Designing a nanobody against a bacterial dinitrogenase iron-molybdenum cofactor biosynthesis domain-containing protein

The surface in question is a patch of the target where several strands lie beside a helix, with loops at the edges. It belongs to a bacterial dinitrogenase iron-molybdenum cofactor biosynthesis domain-containing protein, and the binder is a nanobody. Every structure here, and every gain, loss or tie, is computed rather than measured.

Target sequence: MALTHWGFIYTAAGSAAGGEVNVVDTGRCRTVLVGVGRPEEGVEAARRLVEEGVQLIELCGGFGPVWAGRVIEAIGGAVPVGTVGYGPEAVDQVHAIFS

Starting nanobody: QVQLVESGGGLVQAGGSLTLSCVASGRTLSISAYGWFRQAPGKEREFVAAIGWRSGKTNYADSVKGRFTISRDDAKNTVYLQMNSLKPEETAVYYCAAREFSLKPPSEDDYDYWGQGTQVTVSS

Folding the sequences together gives this model.
Amino acid sequence: MALTHWGFIYTAAGSAAGGEVNVVDTGRCRTVLVGVGRPEEGVEAARRLVEEGVQLIELCGGFGPVWAGRVIEAIGGAVPVGTVGYGPEAVDQVHAIFS
Amino acid sequence: QVQLVESGGGLVQAGGSLTLSCVASGRTLSISAYGWFRQAPGKEREFVAAIGWRSGKTNYADSVKGRFTISRDDAKNTVYLQMNSLKPEETAVYYCAAREFSLKPPSEDDYDYWGQGTQVTVSS
């Protein structure tokens, strides 16, 4: 079994209504990149990605564990959902970027 | 952006078979589904069949289940509709349609690109 189709959902300020969609396909792996304005918009994006037939979904660090849990619930655990986290060595750097 | 060209229509006797083809070109990477629709003279266009391009999931109108089969050939960017046991009431122009991946909930009339259509005539 290989990863051949997956989705990545990220938050980006200024995303248009209906989100930003970009598809990259190497011939061996189709990657669907979805930009949303806020994490709550990622819930519907995840449903659409499951319908599209992705094998897993990854969420950018803007989601955090609460929104990752809500995405998992909304899709009924249909596919694995991963999210980005930073270790303690990055706390000051992350704070500086997001404050 | 996406062009769809149908072929394979023609005249066939009731009970006969035809295979329609739809070749897609252009920016097809974001297409999530292809569908076939048909429109008989004086009637509204109706859904016939659809296929999820990567998922492979198929869906059919009740009137054609068991007789029609939608399929795809990824290498040729081609969608097929095998029509068996054709009935005179299935005389119509058949259209190929394609839907891009979208964050909005899908609806049955939410197809973005359409072909010119191919005539299928089923004689008694």
């Amino acid at each position: 079994m290989a990863l051949t189709h997956w989705g990545f959902i990220y938050t980006a300020a200024g995303s248009a209504a209906g989100g930003e969609v970009n598809v990259v396909d190497t011939g061996r792996c189709r990657t669907v990149l979805v930009g949303v304005g806020r994490p709550e918009e990622g819930v519907e994006a995840a449903r659409r990605l499951v319908e599209e037939g992705v094998q897993l979904i990854e969420l950018c660090g803007g989601f955090g564990p609460v929104w990752a849990g809500r995405v998992i619930e909304a899709i009924g655990g249909a596919v694995p959902v991963g999210t980005v986290g930073y270790g303690p060595e990055a706390v000051d750097q992350v704070h500086a970027i997001f404050s | 952006q996406v062009q769809l060209v149908e072929s394979g229509g023609g005249l066939v006797q009731a009970g006969g078979s035809l295979t329609l083809s739809c070749v897609a070109s252009g920016r097809t990477l974001s297409i999530s589904a292809y569908g076939w629709f048909r429109q008989a003279p004086g009637k509204e266009r109706e859904f016939v069949a659809a296929i999820g391009w990567r998922s492979g999931k198929t869906n059919y109108a009740d009137s054609v289940k068991g007789r029609f089969t939608i399929s795809r050939d990824d290498a040729k960017n081609t969608v097929y509709l095998q029509m068996n046991s054709l009935k005179p009431e299935e005389t119509a122009v058949y259209y190929c349609a394609a839907r891009e991946f979208s964050l909005k909930p899908p609806s049955e009339d939410d197809y973005d690109y359409w072909g010119q259509g191919t005539q299928v005539t089923v004689s008694s």

Residues are numbered sequentially along each chain, not by an antibody scheme. Edits are always to the binder, and each round is made from and compared with the best design so far. The starting design has no reliable modelled position on the target.

1. The edit L103I changes the branching of a CDR3 leucine that has no established contacts. What is the verdict? Neutral, by prediction. The binder's placement remains uncertain, and Leu103 stays.

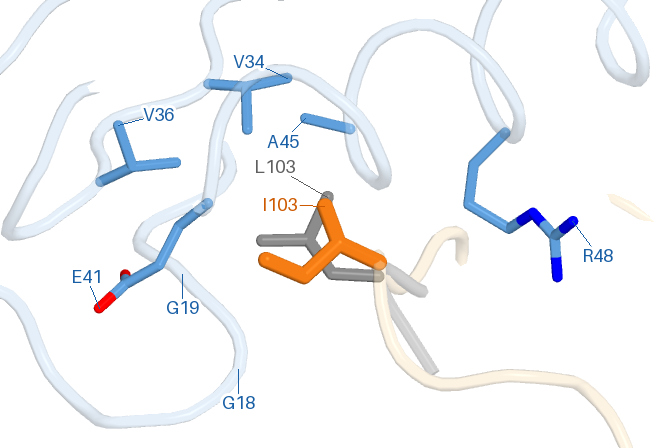
L103I beside target Val34, Ala45 and Arg48, with the old side chain gray, the new one orange and target residues blue. Each close-up shows one of several predicted models, with close polar atoms joined by dashes; the text goes by what most predictions agree on, which may be fewer bonds.

2. S30D and S32G replace two CDR1 serines, neither with a known partner. Is this variant worth synthesizing for tighter binding? No, it is predicted to bind worse. With the complex still unresolved, neither the added charge nor the added flexibility can be singled out, and both edits are dropped.

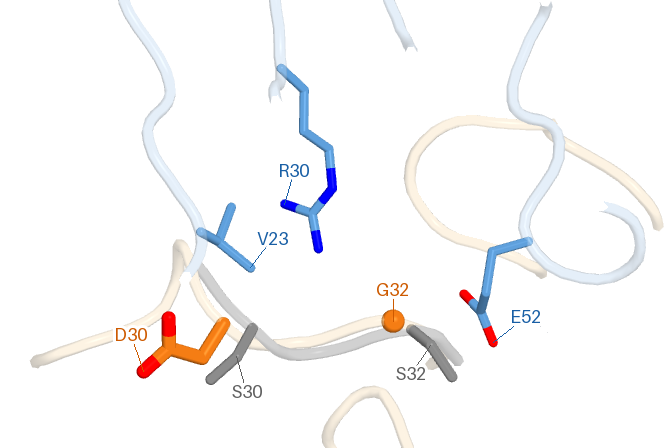
S30D and S32G with target Val23, Arg30 and Glu52.

3. L103Y puts an aromatic ring in place of the same unplaced CDR3 leucine. Does it improve or worsen binding? It worsens predicted binding. No dependable contacts emerge to explain why, and leucine remains.

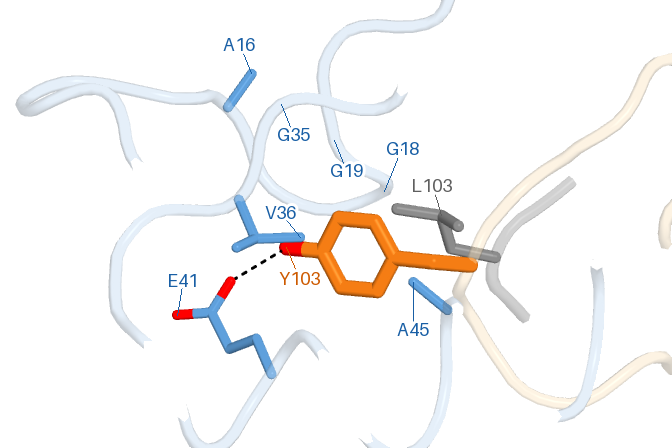
L103Y with target Gly18, Gly19, Val36 and Ala45.

4. P106D exchanges a rigid CDR3 proline, its contacts unknown, for an acid. The verdict? Detrimental in the model. The binder still has no settled position, so the cause is open, and the edit is discarded.

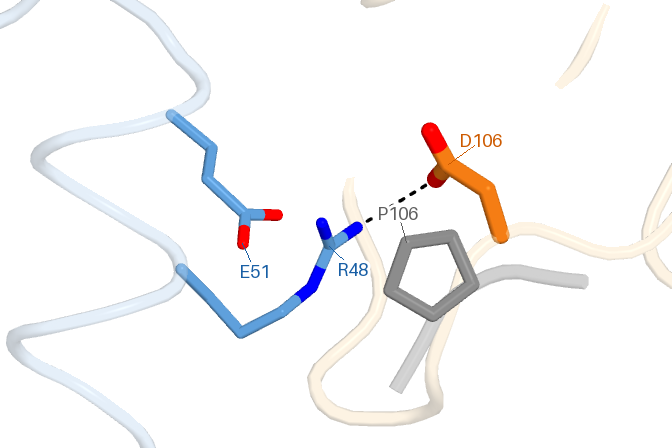
P106D with target Arg48 and Glu51.

5. R54L removes a charge from CDR2, while F101G removes a ring from CDR3; neither old residue has defined contacts. Is the pair worth making? No, binding is expected to weaken. The docking stays too uncertain to say which loss matters, and neither edit is kept.

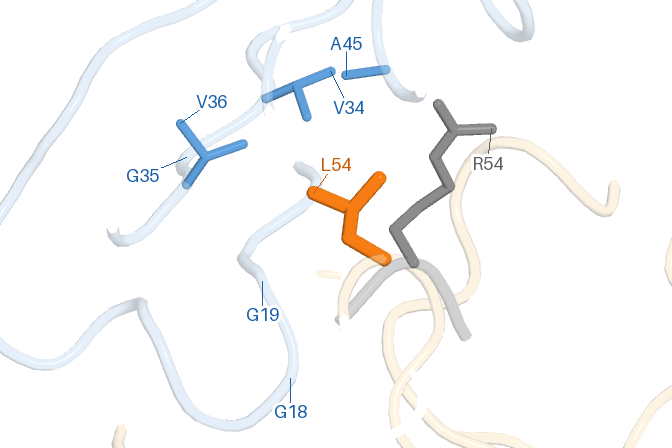
R54L near target Gly18, Val34 and Ala45, with the old binder laid onto the new pose.

6. F101Y and S102P add a hydroxyl and a backbone constraint at adjacent CDR3 positions with no assigned partners. Do they help or hurt? They hurt predicted binding. Again there is no trustworthy interface to interpret, and the starting design stands.

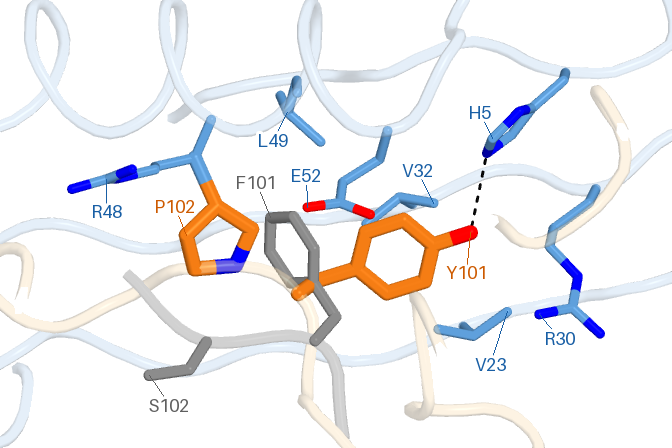
F101Y and S102P with target Val32, Arg48, Leu49 and Glu52.

7. L29F enlarges a CDR1 leucine and E108R reverses a CDR3 charge, both at positions without established contacts. How does the pair fare? The prediction is beneficial, and the binder now adopts a credible position. Phe29 rests against target Val23 and Asp25 and makes a backbone hydrogen bond to target Arg30, while Arg108 has no persistent partner. The ring may anchor CDR1 on the strands, but the edits are not tested separately. Both are carried forward.

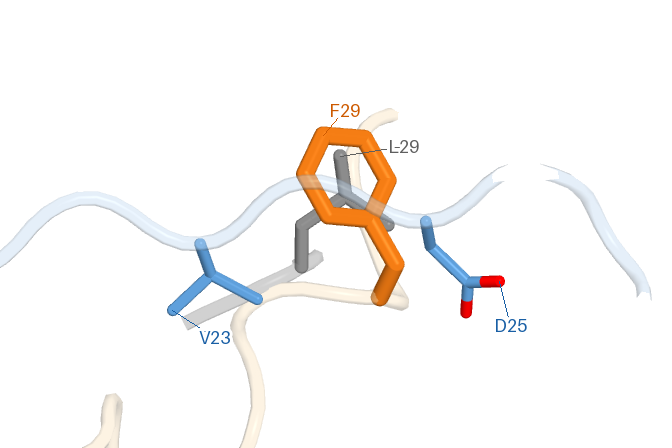
L29F with target Val23 and Asp25.

8. I31V shortens a CDR1 isoleucine that only grazes target Arg30 and Glu52. Is it worth synthesizing? Probably not; predicted binding looks unchanged. Val31 makes a backbone hydrogen bond to target Arg30, and the lost methyl group apparently contributes little. Ile31 stays.

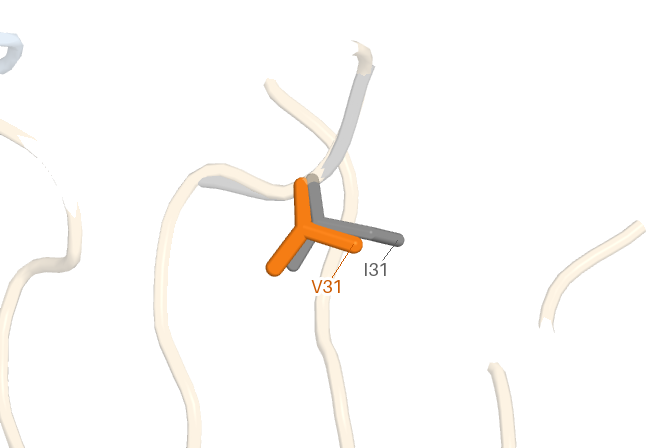
I31V, with no target residue close enough to be drawn.

9. S32N enlarges the CDR1 serine that hydrogen-bonds to target Glu52. Does binding improve or worsen? It worsens sharply in the model, and the binder loses its defined position. Asparagine can also donate hydrogen bonds, but its longer amide probably cannot fit where the small hydroxyl does. Ser32 is retained.

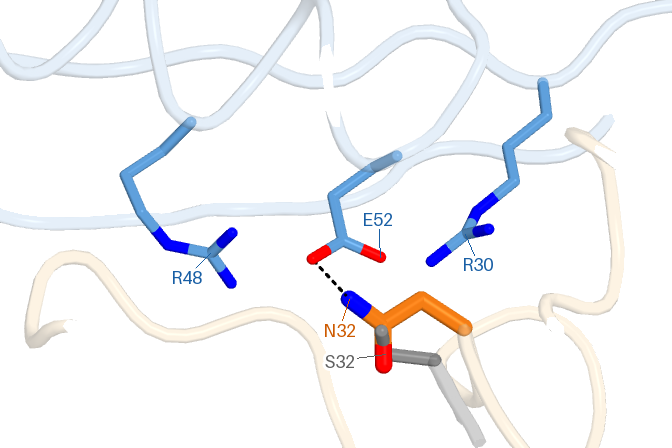
S32N with target Arg30, Arg48 and Glu52.

10. F101P replaces the CDR3 ring that lies against target Val21, Val32, Arg48, Leu49 and Glu52. The verdict? Strongly detrimental, by prediction, with no reliable placement left. Phenylalanine spans a greasy patch between strands and helix, which proline is likely too small to fill; proline may also distort the loop. Phe101 stays.

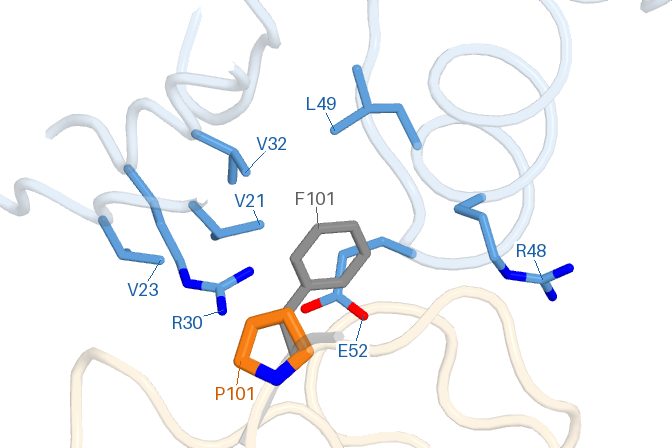
F101P laid onto the earlier design's pose, with target Val21, Val32, Arg48, Leu49 and Glu52.

11. G52I adds a branched side chain to a CDR2 glycine with no lasting target contact. Is this one worth making? Yes, it is predicted to bind more tightly. Ile52 packs against target Glu51 and Glu52, although the binder's Arg54 loses a salt bridge to target Asp25. Glutamates have nonpolar stems, and covering them plausibly outweighs that loss. The edit joins the best design so far.

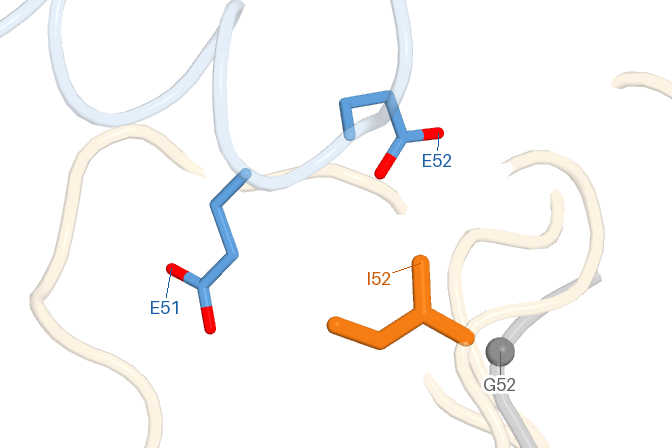
G52I with target Glu51 and Glu52.

12. S32D and P106L alter the CDR1 serine bonded to target Glu52 and the CDR3 proline resting on target Arg48 and Glu51. Better or worse? Far worse, the model says, and the binder's placement becomes uncertain. Aspartate would face a like charge where serine donates a hydrogen bond, a reading consistent with the sensitivity seen in round 9, though Leu106 may share the blame. Neither is kept.

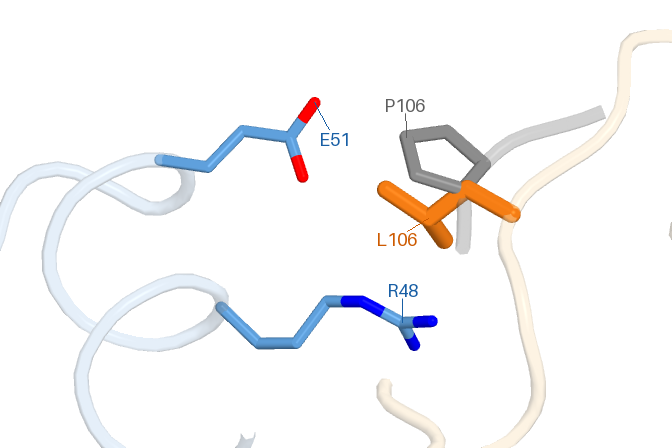
P106L with target Arg48 and Glu51.

13. L103F enlarges the CDR3 leucine, which now sits against target Gly19, Val21, Val34 and Ala45. What is the verdict? Detrimental to predicted binding. Phe103 reaches target Gly18 and Val36 but leaves Val21, and the binder's Arg54 regains its salt bridge to target Asp25. Since tyrosine also fares poorly, this spot may suit an aliphatic side chain better than a ring. Leucine stays.

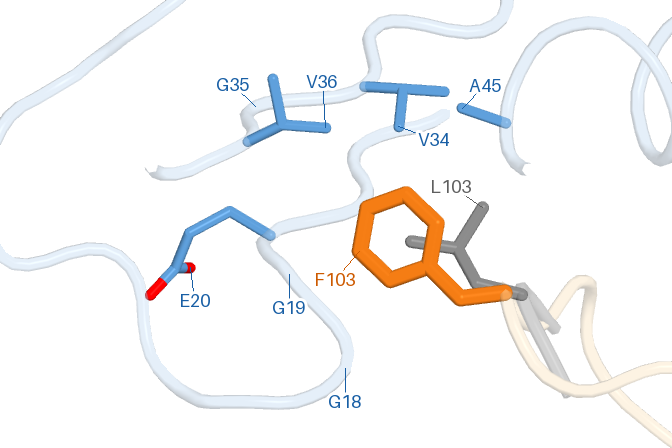
L103F with target Gly18, Gly19, Val34, Val36 and Ala45.

14. S30L makes a hydrophobic residue of a CDR1 serine that just brushes target Arg30. Is it worth synthesizing? Yes, likely so, as computed binding improves. Leu30 lightly touches target Val23 and Arg30, and the binder's Arg54 gains a salt bridge to target Glu52. Extra nonpolar cover or that new bridge could be responsible, though such light contact hardly settles it. Leu30 is carried forward.

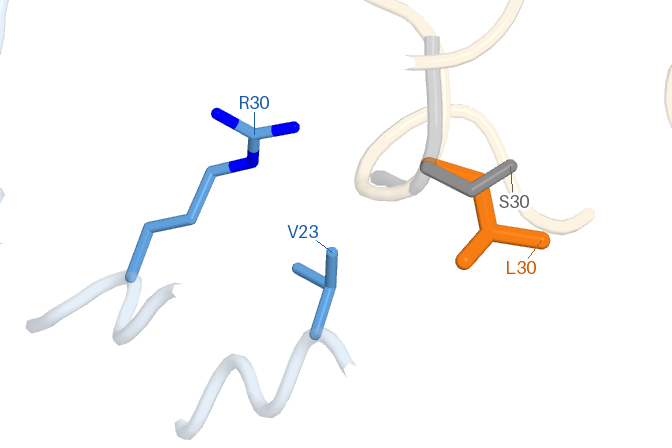
S30L with target Val23 and Arg30.

15. L103I returns, this time with the leucine packed against target Gly19, Val21, Val34 and Ala45. Does it improve or worsen binding? Neither; the prediction is again neutral. Ile103 touches only target Gly18 and Ala45, while the binder's Ile52 picks up contact with target Glu51. An aliphatic residue of this size seems tolerated in either shape. Leu103 remains.

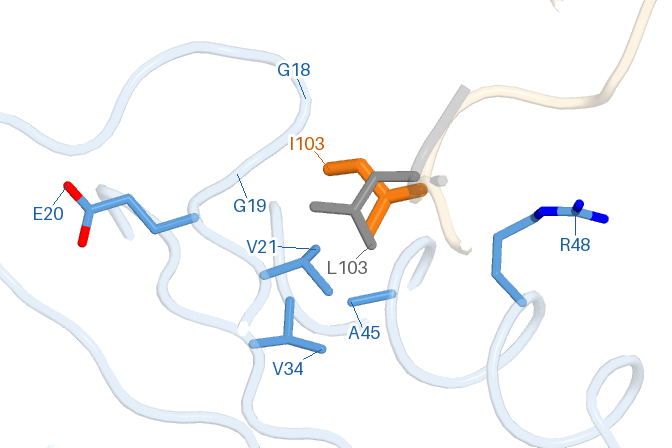
L103I with target Gly18, Gly19, Val21, Val34 and Ala45.

16. F29L and I52V shrink two side chains: the CDR1 ring on target Val23 and Asp25, and the CDR2 isoleucine on target Glu52. The verdict? Heavily detrimental in the model. Leu29 keeps target Asp25 and the backbone bond to Arg30 but loses Val23, and Val52 only skims target Glu51 and Glu52. The binder's Ser55 loses its hydrogen bond to the backbone of target Glu51, while Leu103 gains target Gly18. Thinner packing is the likely cause, though the two shares cannot be separated. Both edits are dropped.

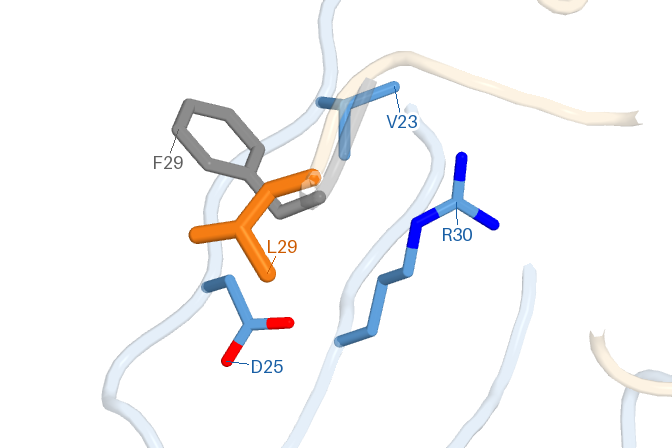
F29L with target Val23, Asp25 and Arg30.

17. S55A removes the CDR2 hydroxyl bonded to the backbone of target Glu51, and P106G removes the CDR3 proline lying on target Arg48. Is this variant worth making? Yes, tighter binding is predicted. Ala55 only brushes target Glu51, Glu52 and Gly53, and Gly106 makes no steady contact. Nearby, however, the binder's Ser107 gains a hydrogen bond to target Arg48, and Arg108 a salt bridge to target Glu44. Leu103 trades target Gly19 and Val21 for Gly18, and Arg54 loses its bridge to target Glu52. A more flexible CDR3 may settle better against the helix, but neither edit is isolated. Both are kept.

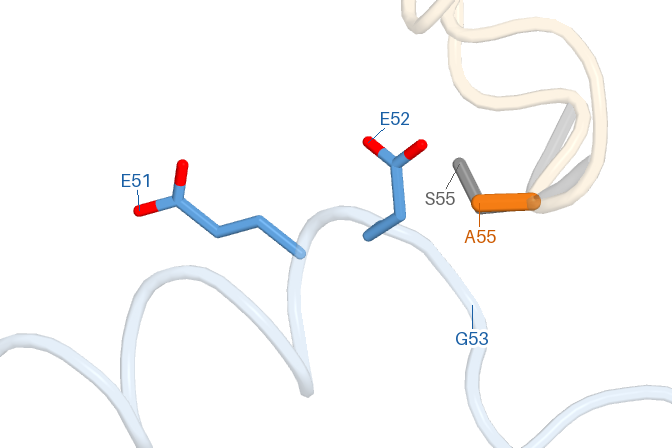
S55A with target Glu51, Glu52 and Gly53.

18. L30E charges the CDR1 leucine now packed on target Val23, while R54I replaces the CDR2 arginine that lies against target His5 and Arg30, close to the latter's like charge. Does the pair help or hurt? It greatly weakens predicted binding. Glu30 makes only glancing contact with target Val23 and Arg30, and Ile54 keeps just His5. The binder also loses Phe101's contact with target Val32, Ser107's bond to target Arg48 and Arg108's bridge to target Glu44. Lost packing seems to outweigh any relief of repulsion, though either edit could be responsible. Neither is adopted.

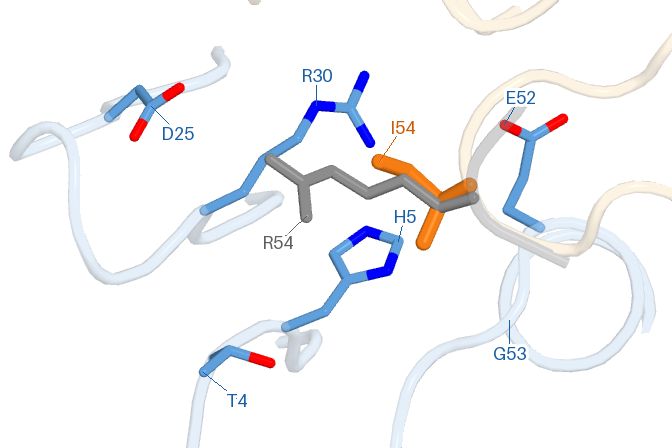
R54I with target His5, Asp25, Arg30 and Glu52.

The best design overall comes from round 17 and carries L29F, S30L, G52I, S55A, P106G and E108R. Its predicted binding is far better than the start's, and its modelled interface is well defined.

Final nanobody: QVQLVESGGGLVQAGGSLTLSCVASGRTFLISAYGWFRQAPGKEREFVAAIIWRAGKTNYADSVKGRFTISRDDAKNTVYLQMNSLKPEETAVYYCAAREFSLKPGSRDDYDYWGQGTQVTVSS

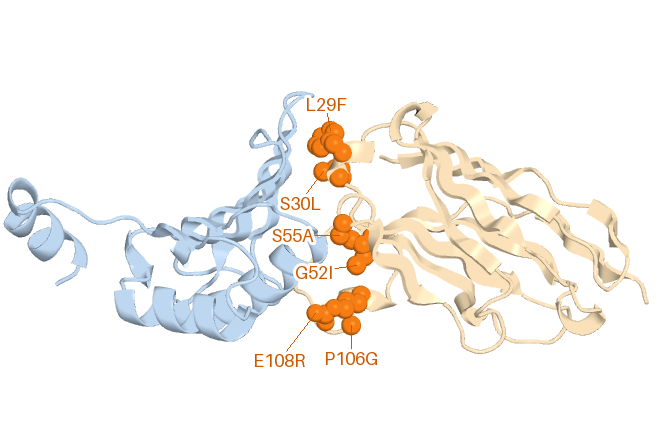
The final complex, with the target pale blue, the binder pale orange and side chains that differ from the start as orange spheres.

What does this target want from a binder? The predictions favor nonpolar cover on the strands and polar partners along the helix. In CDR1, that means an aromatic Phe29 on target Val23 and Asp25, a hydrophobic Leu30 on target Val23, and a small Ser32 hydrogen-bonding to target Glu52. In CDR2, they favor isoleucine over glycine at 52, although its packing is not among the final contacts, and they retain the long Arg54 against target His5 and Arg30.

In CDR3, the predictions favor the Phe101 ring across target Val21, Val32 and Leu49, and leucine or isoleucine at 103, beside target Ala45. Target Arg48 takes hydrogen bonds from Ser107 and from Ser102, the latter through the backbone, while Arg108 pairs with target Glu44 and Glu51. Glycine at 106 and alanine at 55 are supported only as a pair.

The predictions argue against asparagine at 32, proline at 101 and aromatic rings at 103. Acids at 30 or 32 and smaller residues at 29 and 52 also look unfavorable, though they appear only in combined edits. Like charges need not rule a design out: the binder's Arg54 sits near target Arg30, and its Arg99 and Arg108 near target Arg48, in the best modelled complex.